# Residue swaps in a nanobody against a bacterial SRPBCC domain-containing protein

The target, a bacterial SRPBCC domain-containing protein: MSAAGVETRTVTVEREIAHPAERIWRALTEPHLIAEWLMANDFVPEAGHRFGLKAEWGDLNCEVLEIEPERTLAYRWAGLGLDSVVTWTLTPVAGGTRLTMVQTGFLPEQKLAYHGARAGWPRFLDRLETVLAGLG

The starting nanobody, numbered sequentially like the target: QVQLQESGGGLVQPGGSLRLSCAASGFTFSSSFAYWVRQAPEKGLEWVSTILADGKRTYYKDSVKGRFTVSRDNAKNTLYLQMNSLKPEDAAQYYCAALTREDGQISFYRGQGTQVTVSS

In silico complex, binder last:
């Protein structure tokens, strides 16, 4: 999300996960689960609520933008010059759920952040699948 | 100085009840997320329950859902865990924990724990 209307880059990561949307939604929205696969946080699943994520390099400032249970979660993801939006979408498929993450708002000069996100999100999603296997 | 002090542990029969308390000081408890975690001998830490700052959103490990109730009294800076229908597998050291964000910075605190023993 660019304040000046400048063209920005987008990171997309997608997986078909052998779990129902309800279980994936728990992992995306329950603070103790988010902490296991992503980062320590004070997430509240309500539009307009501001929360933090504790990254290695400093805390991120986030805000819930959209929430449709078991369908869509979007939040602002900002820090260290980055001002981006992360959008999660859950789509039913045979045998599970297609989980799509789209992060928009990488300015052209933010090459390290962009490439870091491209490398990092797949690793976060590997941890997410481990968390999902352990639910119950 | 941040402190989390658990109390209320003890020995109880299977099927019995206990109420744990955790007194918090040295940080803004009313804006924190609060947690109960536990550790049985030779086992790792196990998450039990979470309660968000307003005291309304709560989450439970599936095996304790319906038996345990987490609550908080923000005016008294106190977190509670009401444990009913206790089973031998609930025996553990129970820890109170809190996550707070002040000036954009997240901090996590954990207490020393209180022992819960379930035996006939």
């Amino acid at each position: 999300m660019s304040a000046a209307g400048v063209e920005t880059r987008t990171v997309t990561v997608e997986r078909e996960i052998a779990h129902p949307a309800e279980r994936i939604w728990r992992a995306l929205t329950e603070p103790h689960l988010i902490a296991e696969w992503l980062m320590a946080n004070d997430f509240v699943p309500e539009a307009g609520h501001r929360f933090g994520l504790k990254a290695e390099w400093g805390d991120l400032n986030c805000e819930v933008l959209e929430i449709e249970p078991e369908r869509t979660l979007a939040y602002r993801w900002a820090g260290l010059g980055l001002d981006s939006v992360v959008t999660w979408t859950l789509t039913p498929v045979a045998g599970g759920t297609r989980l799509t993450m789209v992060q928009t708002g990488f300015l052209p000069e933010q090459k390290l952040a962009y490439h870091g996100a491209r490398a990092g999100w797949p690793r976060f999603l590997d941890r997410l699948e481990t968390v999902l296997a352990g639910l119950g | 100085q941040v402190q989390l002090q658990e109390s209320g542990g003890g020995l109880v029969q299977p099927g019995g009840s206990l109420r744990l308390s955790c007194a918090a000081s040295g940080f803004t408890f009313s804006s924190s997320f609060a947690y109960w975690v536990r550790q049985a001998p030779e086992k790792g830490l196990e998450w039990v329950s979470t309660i968000l700052a307003d005291g309304k959103r709560t989450y439970y490990k599936d095996s304790v859902k319906g038996r345990f109730t987490v609550s908080r009294d923000n005016a008294k800076n106190t977190l509670y865990l009401q444990m009913n229908s206790l089973k031998p597998e609930d025996a553990a050291q129970y820890y109170c924990a809190a996550l707070t964000r002040e000036d954009g910075q997240i901090s996590f605190y954990r207490g020393q724990g209180t022992q819960v023993t379930v035996s006939s």

All structures and outcomes here are computed predictions, with nothing measured in an assay.

1. The first variant pairs Y59T in CDR2 with I106E in CDR3, and it ranks far below the starting design. Before the swaps, binder Tyr59 rests against target Glu30, Pro31 and His32. Binder Ile106 lies along target Gly52, Leu53 and Lys54, with backbone hydrogen bonds to Lys54 and Asp59. The variant cannot be placed reliably, perhaps because threonine covers less surface or glutamate brings negative charge near target Asp59. The starting design remains the running best.

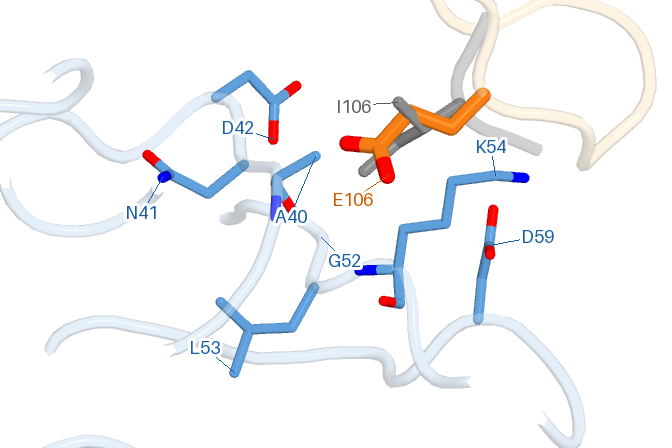
I106E overlaid on the earlier pose, with the old side chain gray, the new one orange and target residues, including Lys54 and Asp59, blue. Here and below, any dashes link polar atoms that lie close in one sampled model; the text counts only contacts that most of the models share.

2. Combining F33R in CDR1 with I106N also ranks far lower. Binder Phe33 originally sits against target Pro31, Asp42, Phe43 and Val44, but the variant has no dependable binding mode. Both swaps put polar groups where hydrocarbon meets the target, so either could be responsible.

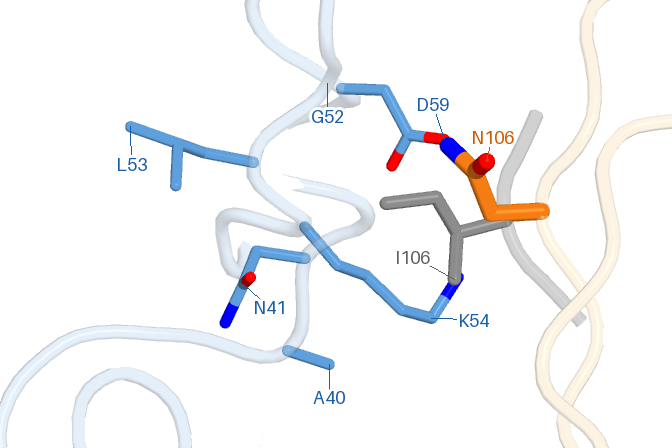
I106N laid onto the earlier pose, near target Gly52, Leu53 and Lys54.

3. With L52S in CDR2 and Q105T in CDR3, the design ranks higher. Binder Leu52 only grazes target Pro31, Phe43 and Val44, and serine makes no lasting contact. Position 105 brushes target Asp59 before and after. The gains appear elsewhere: binder Tyr35 hydrogen-bonds to the backbone of target Asn41, while binder Arg57 and Ile106 settle against target Val44 and Asp59, respectively. Smaller peripheral residues may let their neighbours seat better, though neither swap can be credited alone. Both enter the running best.

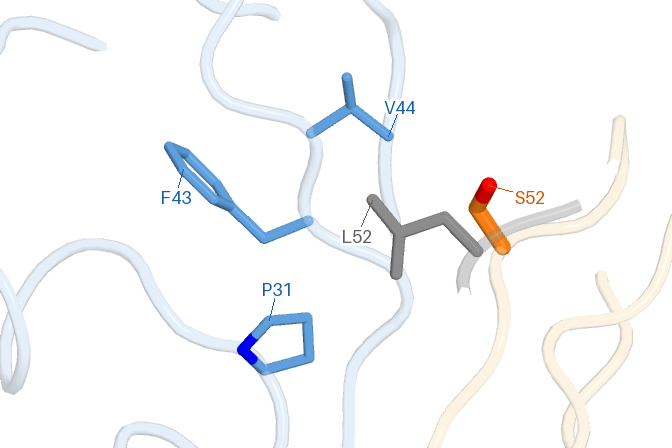
L52S beside target Pro31, Phe43 and Val44.

4. F33W alone ranks far worse. In the running best, binder Phe33 fits against target Pro31, Asp42 and Val44; with tryptophan, no convincing complex emerges. Since the residue stays aromatic, the likely problem is the size or shape of the double ring.

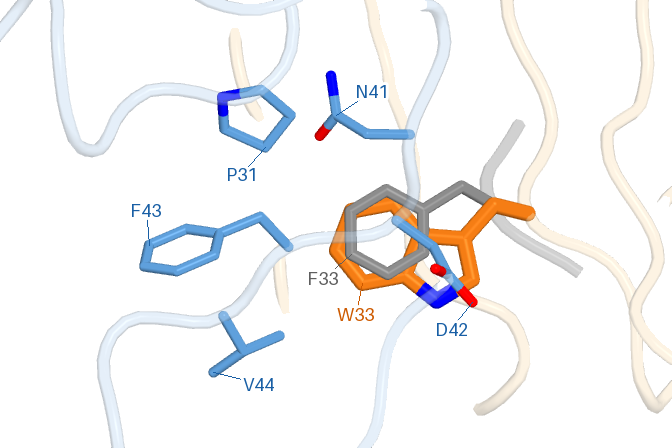
F33W with target Pro31, Asp42 and Val44.

5. A variant carrying R57V in CDR2 and R101Y in CDR3 ranks far lower. Binder Arg57 normally lies over target Val44 and Pro45 and forms a salt bridge with Glu46. Binder Arg101 leans on target Asp42 and Phe51, forms a salt bridge with Asp42 and hydrogen-bonds to the backbone of Arg50. Neither replacement offers a positive charge, which may help explain why the variant's placement is uncertain.

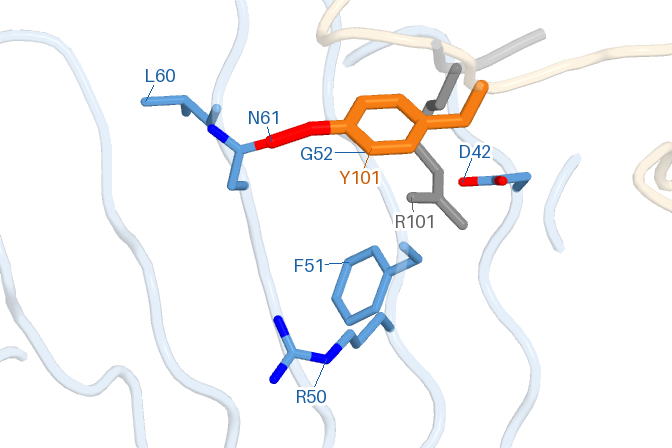
R101Y with target Asp42, Arg50 and Phe51.

6. Y59F together with R101K ranks far worse than the running best. Phenylalanine keeps the ring that meets target Glu30, Pro31 and His32, and lysine keeps the charge that pairs with target Asp42, yet no trustworthy pose results. The tyrosine hydroxyl may matter, or lysine may be unable to imitate arginine's flat guanidinium group, which can donate hydrogen bonds in several directions.

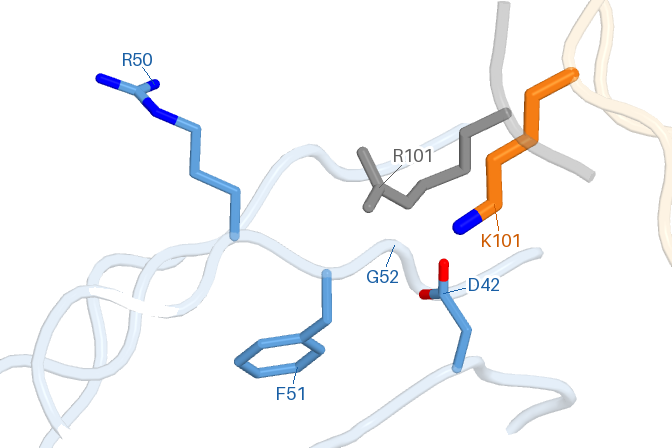
R101K superimposed on the earlier pose, near target Asp42, Arg50 and Phe51.

7. Swapping R101W and G104T, both in CDR3, sends the design far down the ranking. Tryptophan cannot reproduce the salt bridge to target Asp42. Binder Gly104 only skims target Asp59 and Asn61, but glycine permits loop shapes that threonine resists. Without a reliable model of the new complex, both explanations remain guesses.

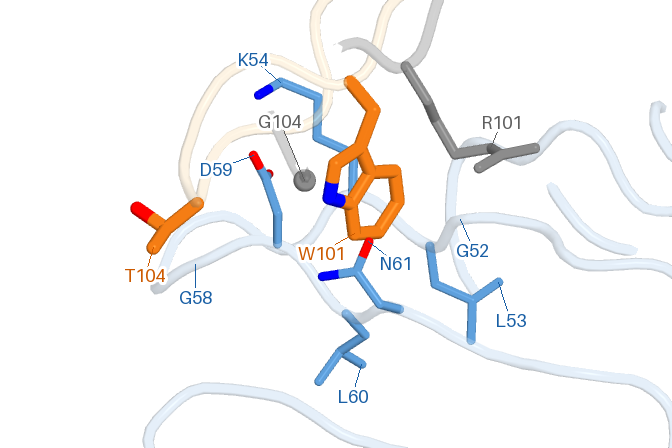
R101W and G104T on the earlier pose, with target Gly52, Asp59 and Asn61.

8. F33R, now paired with L99I in CDR3, ranks far lower. Binder Leu99 nestles against target Ala40, Asn41 and Asp42, next to the patch covered by binder Phe33. The variant finds no clear position on the target. Charge at 33 may suit that partly nonpolar patch poorly, and isoleucine's earlier branching may spoil the fit at 99.

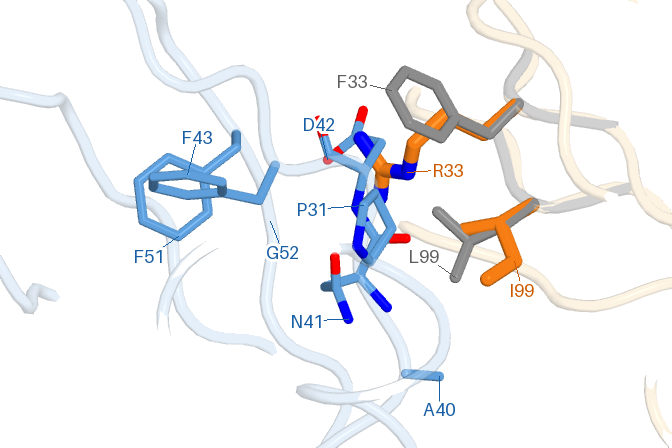
F33R and L99I overlaid on the earlier pose, near target Pro31, Ala40, Asn41 and Asp42.

9. The F33Y and R57Y variant ranks about level with the running best. Binder Tyr33 keeps the phenylalanine's contacts and adds a hydrogen bond to the backbone of target Phe43. Binder Tyr57 spans target Val44, Pro45 and Glu46 and hydrogen-bonds to Glu46, while binder Lys56 takes over the salt bridge. However, binder Tyr35 loses its bond to target Asn41, and binder Tyr59 leaves target His32. Gains and losses plausibly cancel, and neither swap is carried forward from this variant.

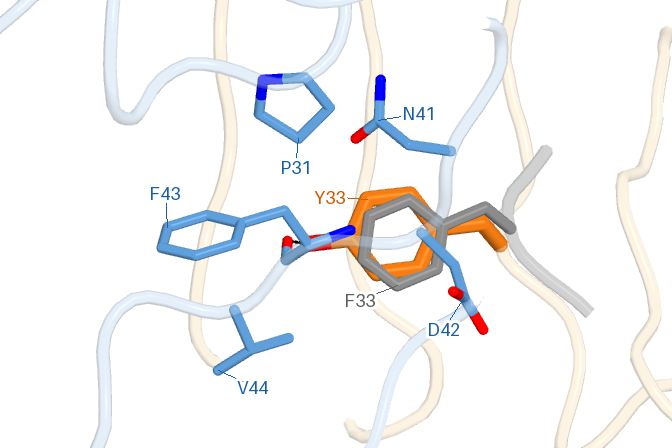
F33Y among target Pro31, Asp42, Phe43 and Val44.

10. On its own, R57T ranks worse. Threonine only just reaches target Val44, giving up arginine's contact with Pro45 and salt bridge to Glu46. Binder Tyr59 also loses touch with target His32. A short polar side chain apparently offers too little surface in return.

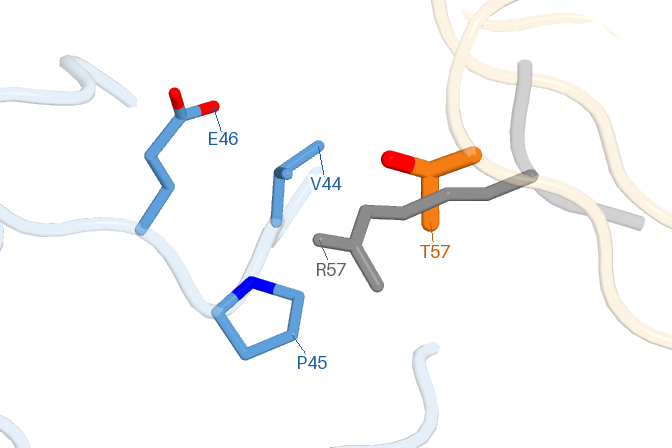
R57T beside target Val44, Pro45 and Glu46.

11. F33M with R57L ranks better, and the pair becomes the running best. Binder Met33 retains target Pro31 and Asp42 but no longer meets Val44. Binder Leu57 rests on target Val44, without arginine's hold on Pro45 or Glu46. These reduced contacts do not explain the gain, although flexible methionine and nonpolar leucine might fit more comfortably. The result does suggest that a salt bridge from position 57 is dispensable.

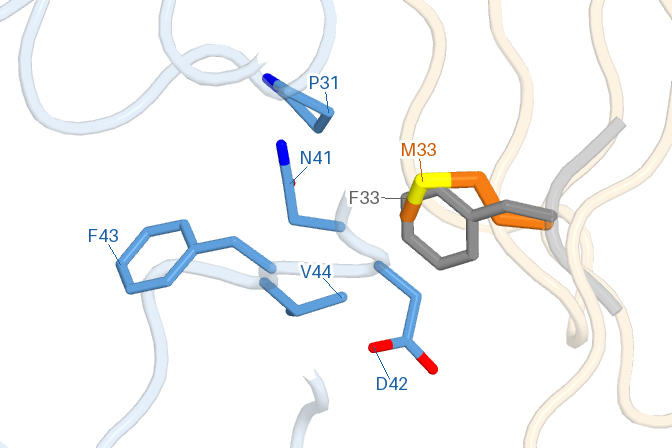
F33M with target Pro31, Asp42 and Val44.

12. Adding T50V in CDR2 and L99R gives a variant that ranks far lower. Binder Thr50 has only a glancing contact with target His32, whereas binder Leu99 sits firmly against target Ala40, Asn41 and Asp42. Arginine might seem a natural partner for that aspartate, but it may be too long for the space. No credible pose is available to check this, and T50V could contribute.

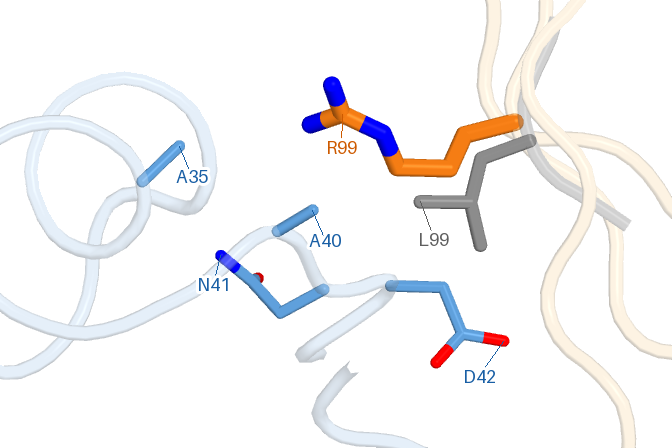
L99R near target Ala40, Asn41 and Asp42.

13. M33L and L99I together rank lower. Binder Leu33 touches the same target residues as methionine, but binder Ile99 keeps only target Asn41, losing Ala40 and Asp42. The bond from binder Tyr35 to target Asn41 disappears, as does the contact of binder Leu57 with target Val44, though binder Phe108 now meets target Lys54. The pattern hints that branching close to the backbone fits poorly at 99, without clearing M33L.

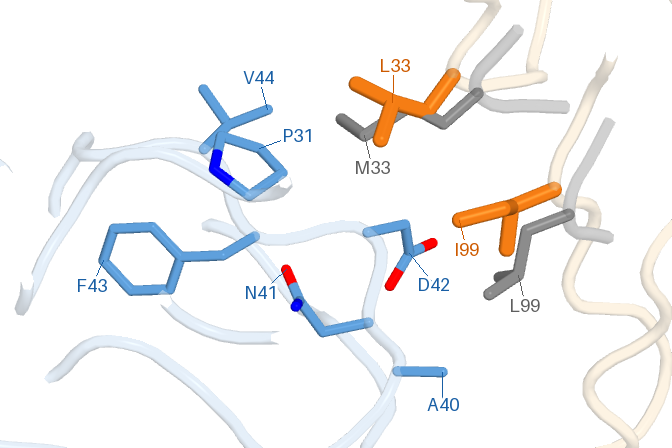
M33L and L99I with target Pro31, Ala40, Asn41 and Asp42.

14. The single swap I106Y ranks far worse. Binder Ile106 lies along the target's strands at Gly52, Leu53, Lys54 and Asp59, whereas the tyrosine variant has no well-defined placement. A bulky ring probably cannot fit while the main chain stays close enough for its hydrogen bonds to target Lys54 and Asp59.

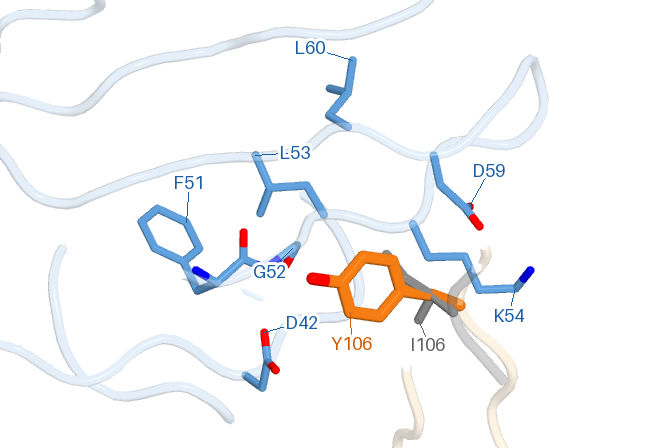
I106Y with target Gly52, Leu53, Lys54 and Asp59.

15. With M33R and R101K, the design ranks far below the running best. The swaps replace the methionine against target Pro31 and Asp42 and the arginine linking target Asp42, Arg50 and Phe51, leaving the binding mode unresolved. Each has appeared in other low-ranking pairs, but never alone. Simply placing positive charge near target Asp42 seems insufficient.

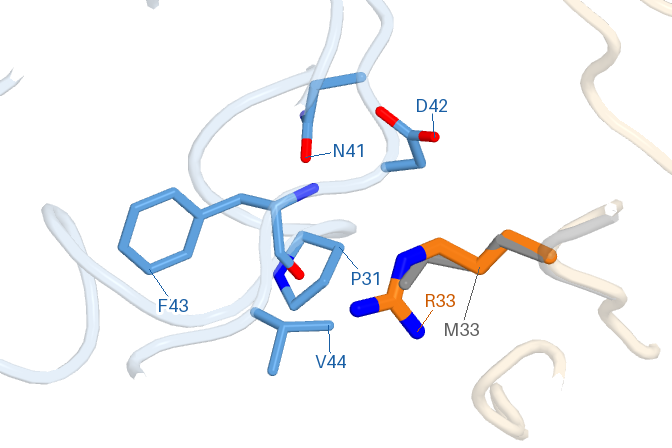
M33R laid onto the earlier pose, beside target Pro31 and Asp42.

16. G104A plus I106L ranks worse. Binder Ala104 brushes target Asp59 and Asn61 just as glycine does, and binder Leu106 preserves isoleucine's partners and backbone hydrogen bonds. The contacts therefore leave the drop unexplained; loop strain or a subtly poorer fit is possible.

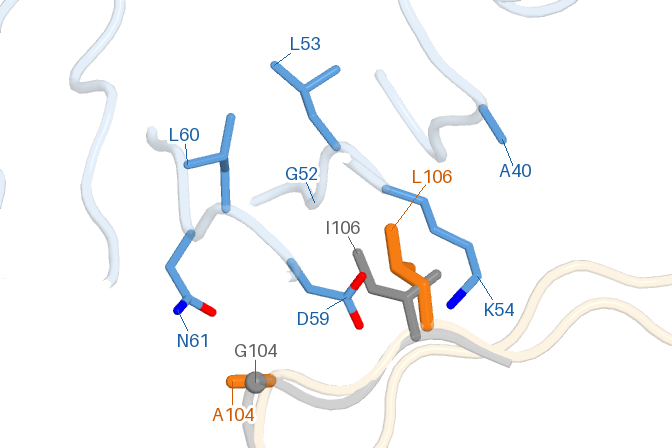
I106L and G104A with target Leu53, Lys54, Asp59 and Asn61.

17. L57Y, made alone, ranks higher and joins the running best. Where leucine reaches only target Val44, tyrosine extends across Val44, Pro45 and Glu46 and hydrogen-bonds to Glu46. Binder Lys56 also gains a salt bridge to that glutamate. A broad ring with a polar tip seems well matched to a nonpolar stretch ending in an acid. Variant 9 shows the same contacts without a net gain, but there tyrosine replaces arginine and comes with F33Y.

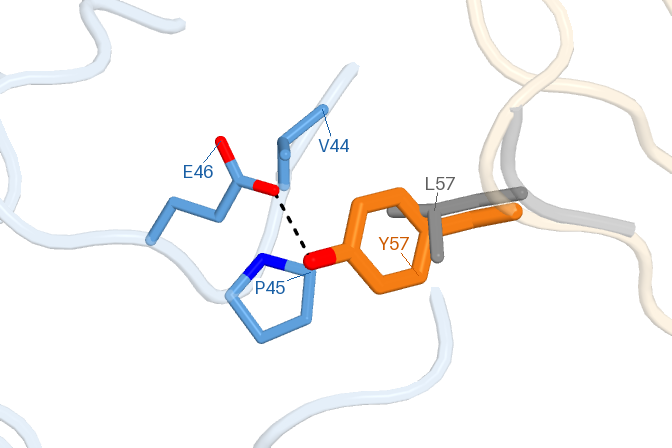
L57Y alongside target Val44, Pro45 and Glu46.

18. The combination of Y57K and Y59N ranks far lower. It removes the rings covering target Val44 to Glu46 and target Glu30 and Pro31, and the complex can no longer be modelled with confidence. Lysine could in principle pair with target Glu46, but that presumably cannot make up for the lost aromatic surface.

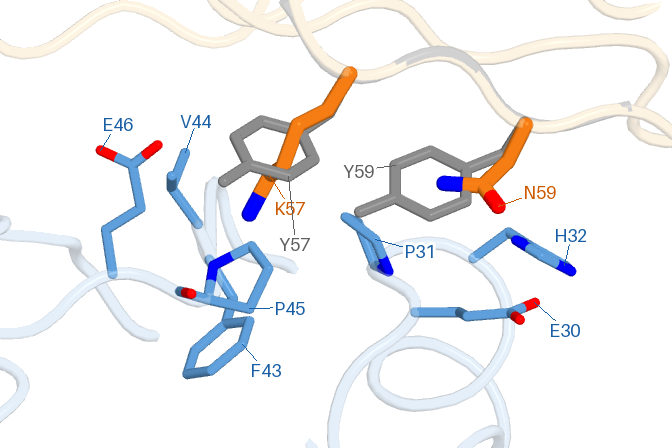
Y57K and Y59N on the earlier pose, with target Glu30, Pro31, Val44 and Glu46.

The best design overall is variant 17, which carries F33M, L52S, R57Y and Q105T relative to the start. It ranks far higher than the starting nanobody, and its interface is predicted with confidence.

Its sequence: QVQLQESGGGLVQPGGSLRLSCAASGFTFSSSMAYWVRQAPEKGLEWVSTISADGKYTYYKDSVKGRFTVSRDNAKNTLYLQMNSLKPEDAAQYYCAALTREDGTISFYRGQGTQVTVSS

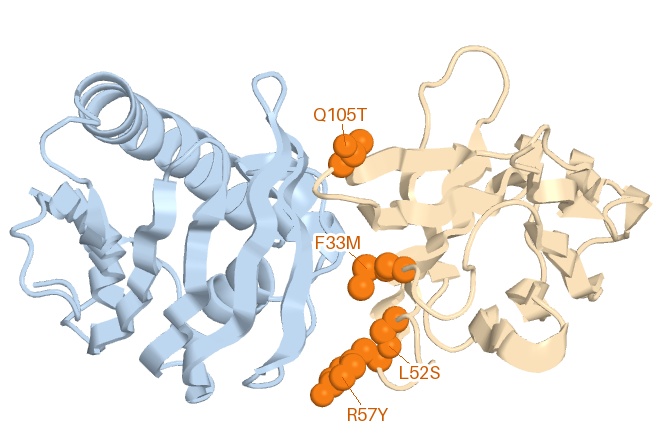
The whole final complex, with the target pale blue, the binder pale orange and side chains that differ from the start as orange spheres.

The predictions favor a binder that covers the target's loop from Ala40 to Glu46 and holds the neighbouring strands. In CDR3, that means leucine at 99 against target Ala40 to Asp42, arginine at 101 engaging target Asp42, Arg50 and Phe51, and isoleucine at 106, with backbone hydrogen bonds to target Lys54 and Asp59. Every variant altering these positions ranks lower, though only 106 is tested alone.

In CDR1 and CDR2, the favored residues are a medium-sized nonpolar one such as methionine at 33, against target Pro31 and Asp42, and tyrosines at 57 and 59, over target Val44 to Glu46 and target Glu30 and Pro31. Binder Tyr35, framework Trp47 and Lys56 add support at target Asn41, His32 and Glu46, respectively, while small polar residues suit the peripheral positions 52 and 105.

The clearest things to avoid are tryptophan at 33, tyrosine at 106 and threonine at 57. Paired swaps also argue, less directly, against arginine at 33 or 99, polar residues at 106, and replacing binder Tyr59 or Gly104. Across these variants, predicted binding appears to depend more on side-chain shape than on added charge.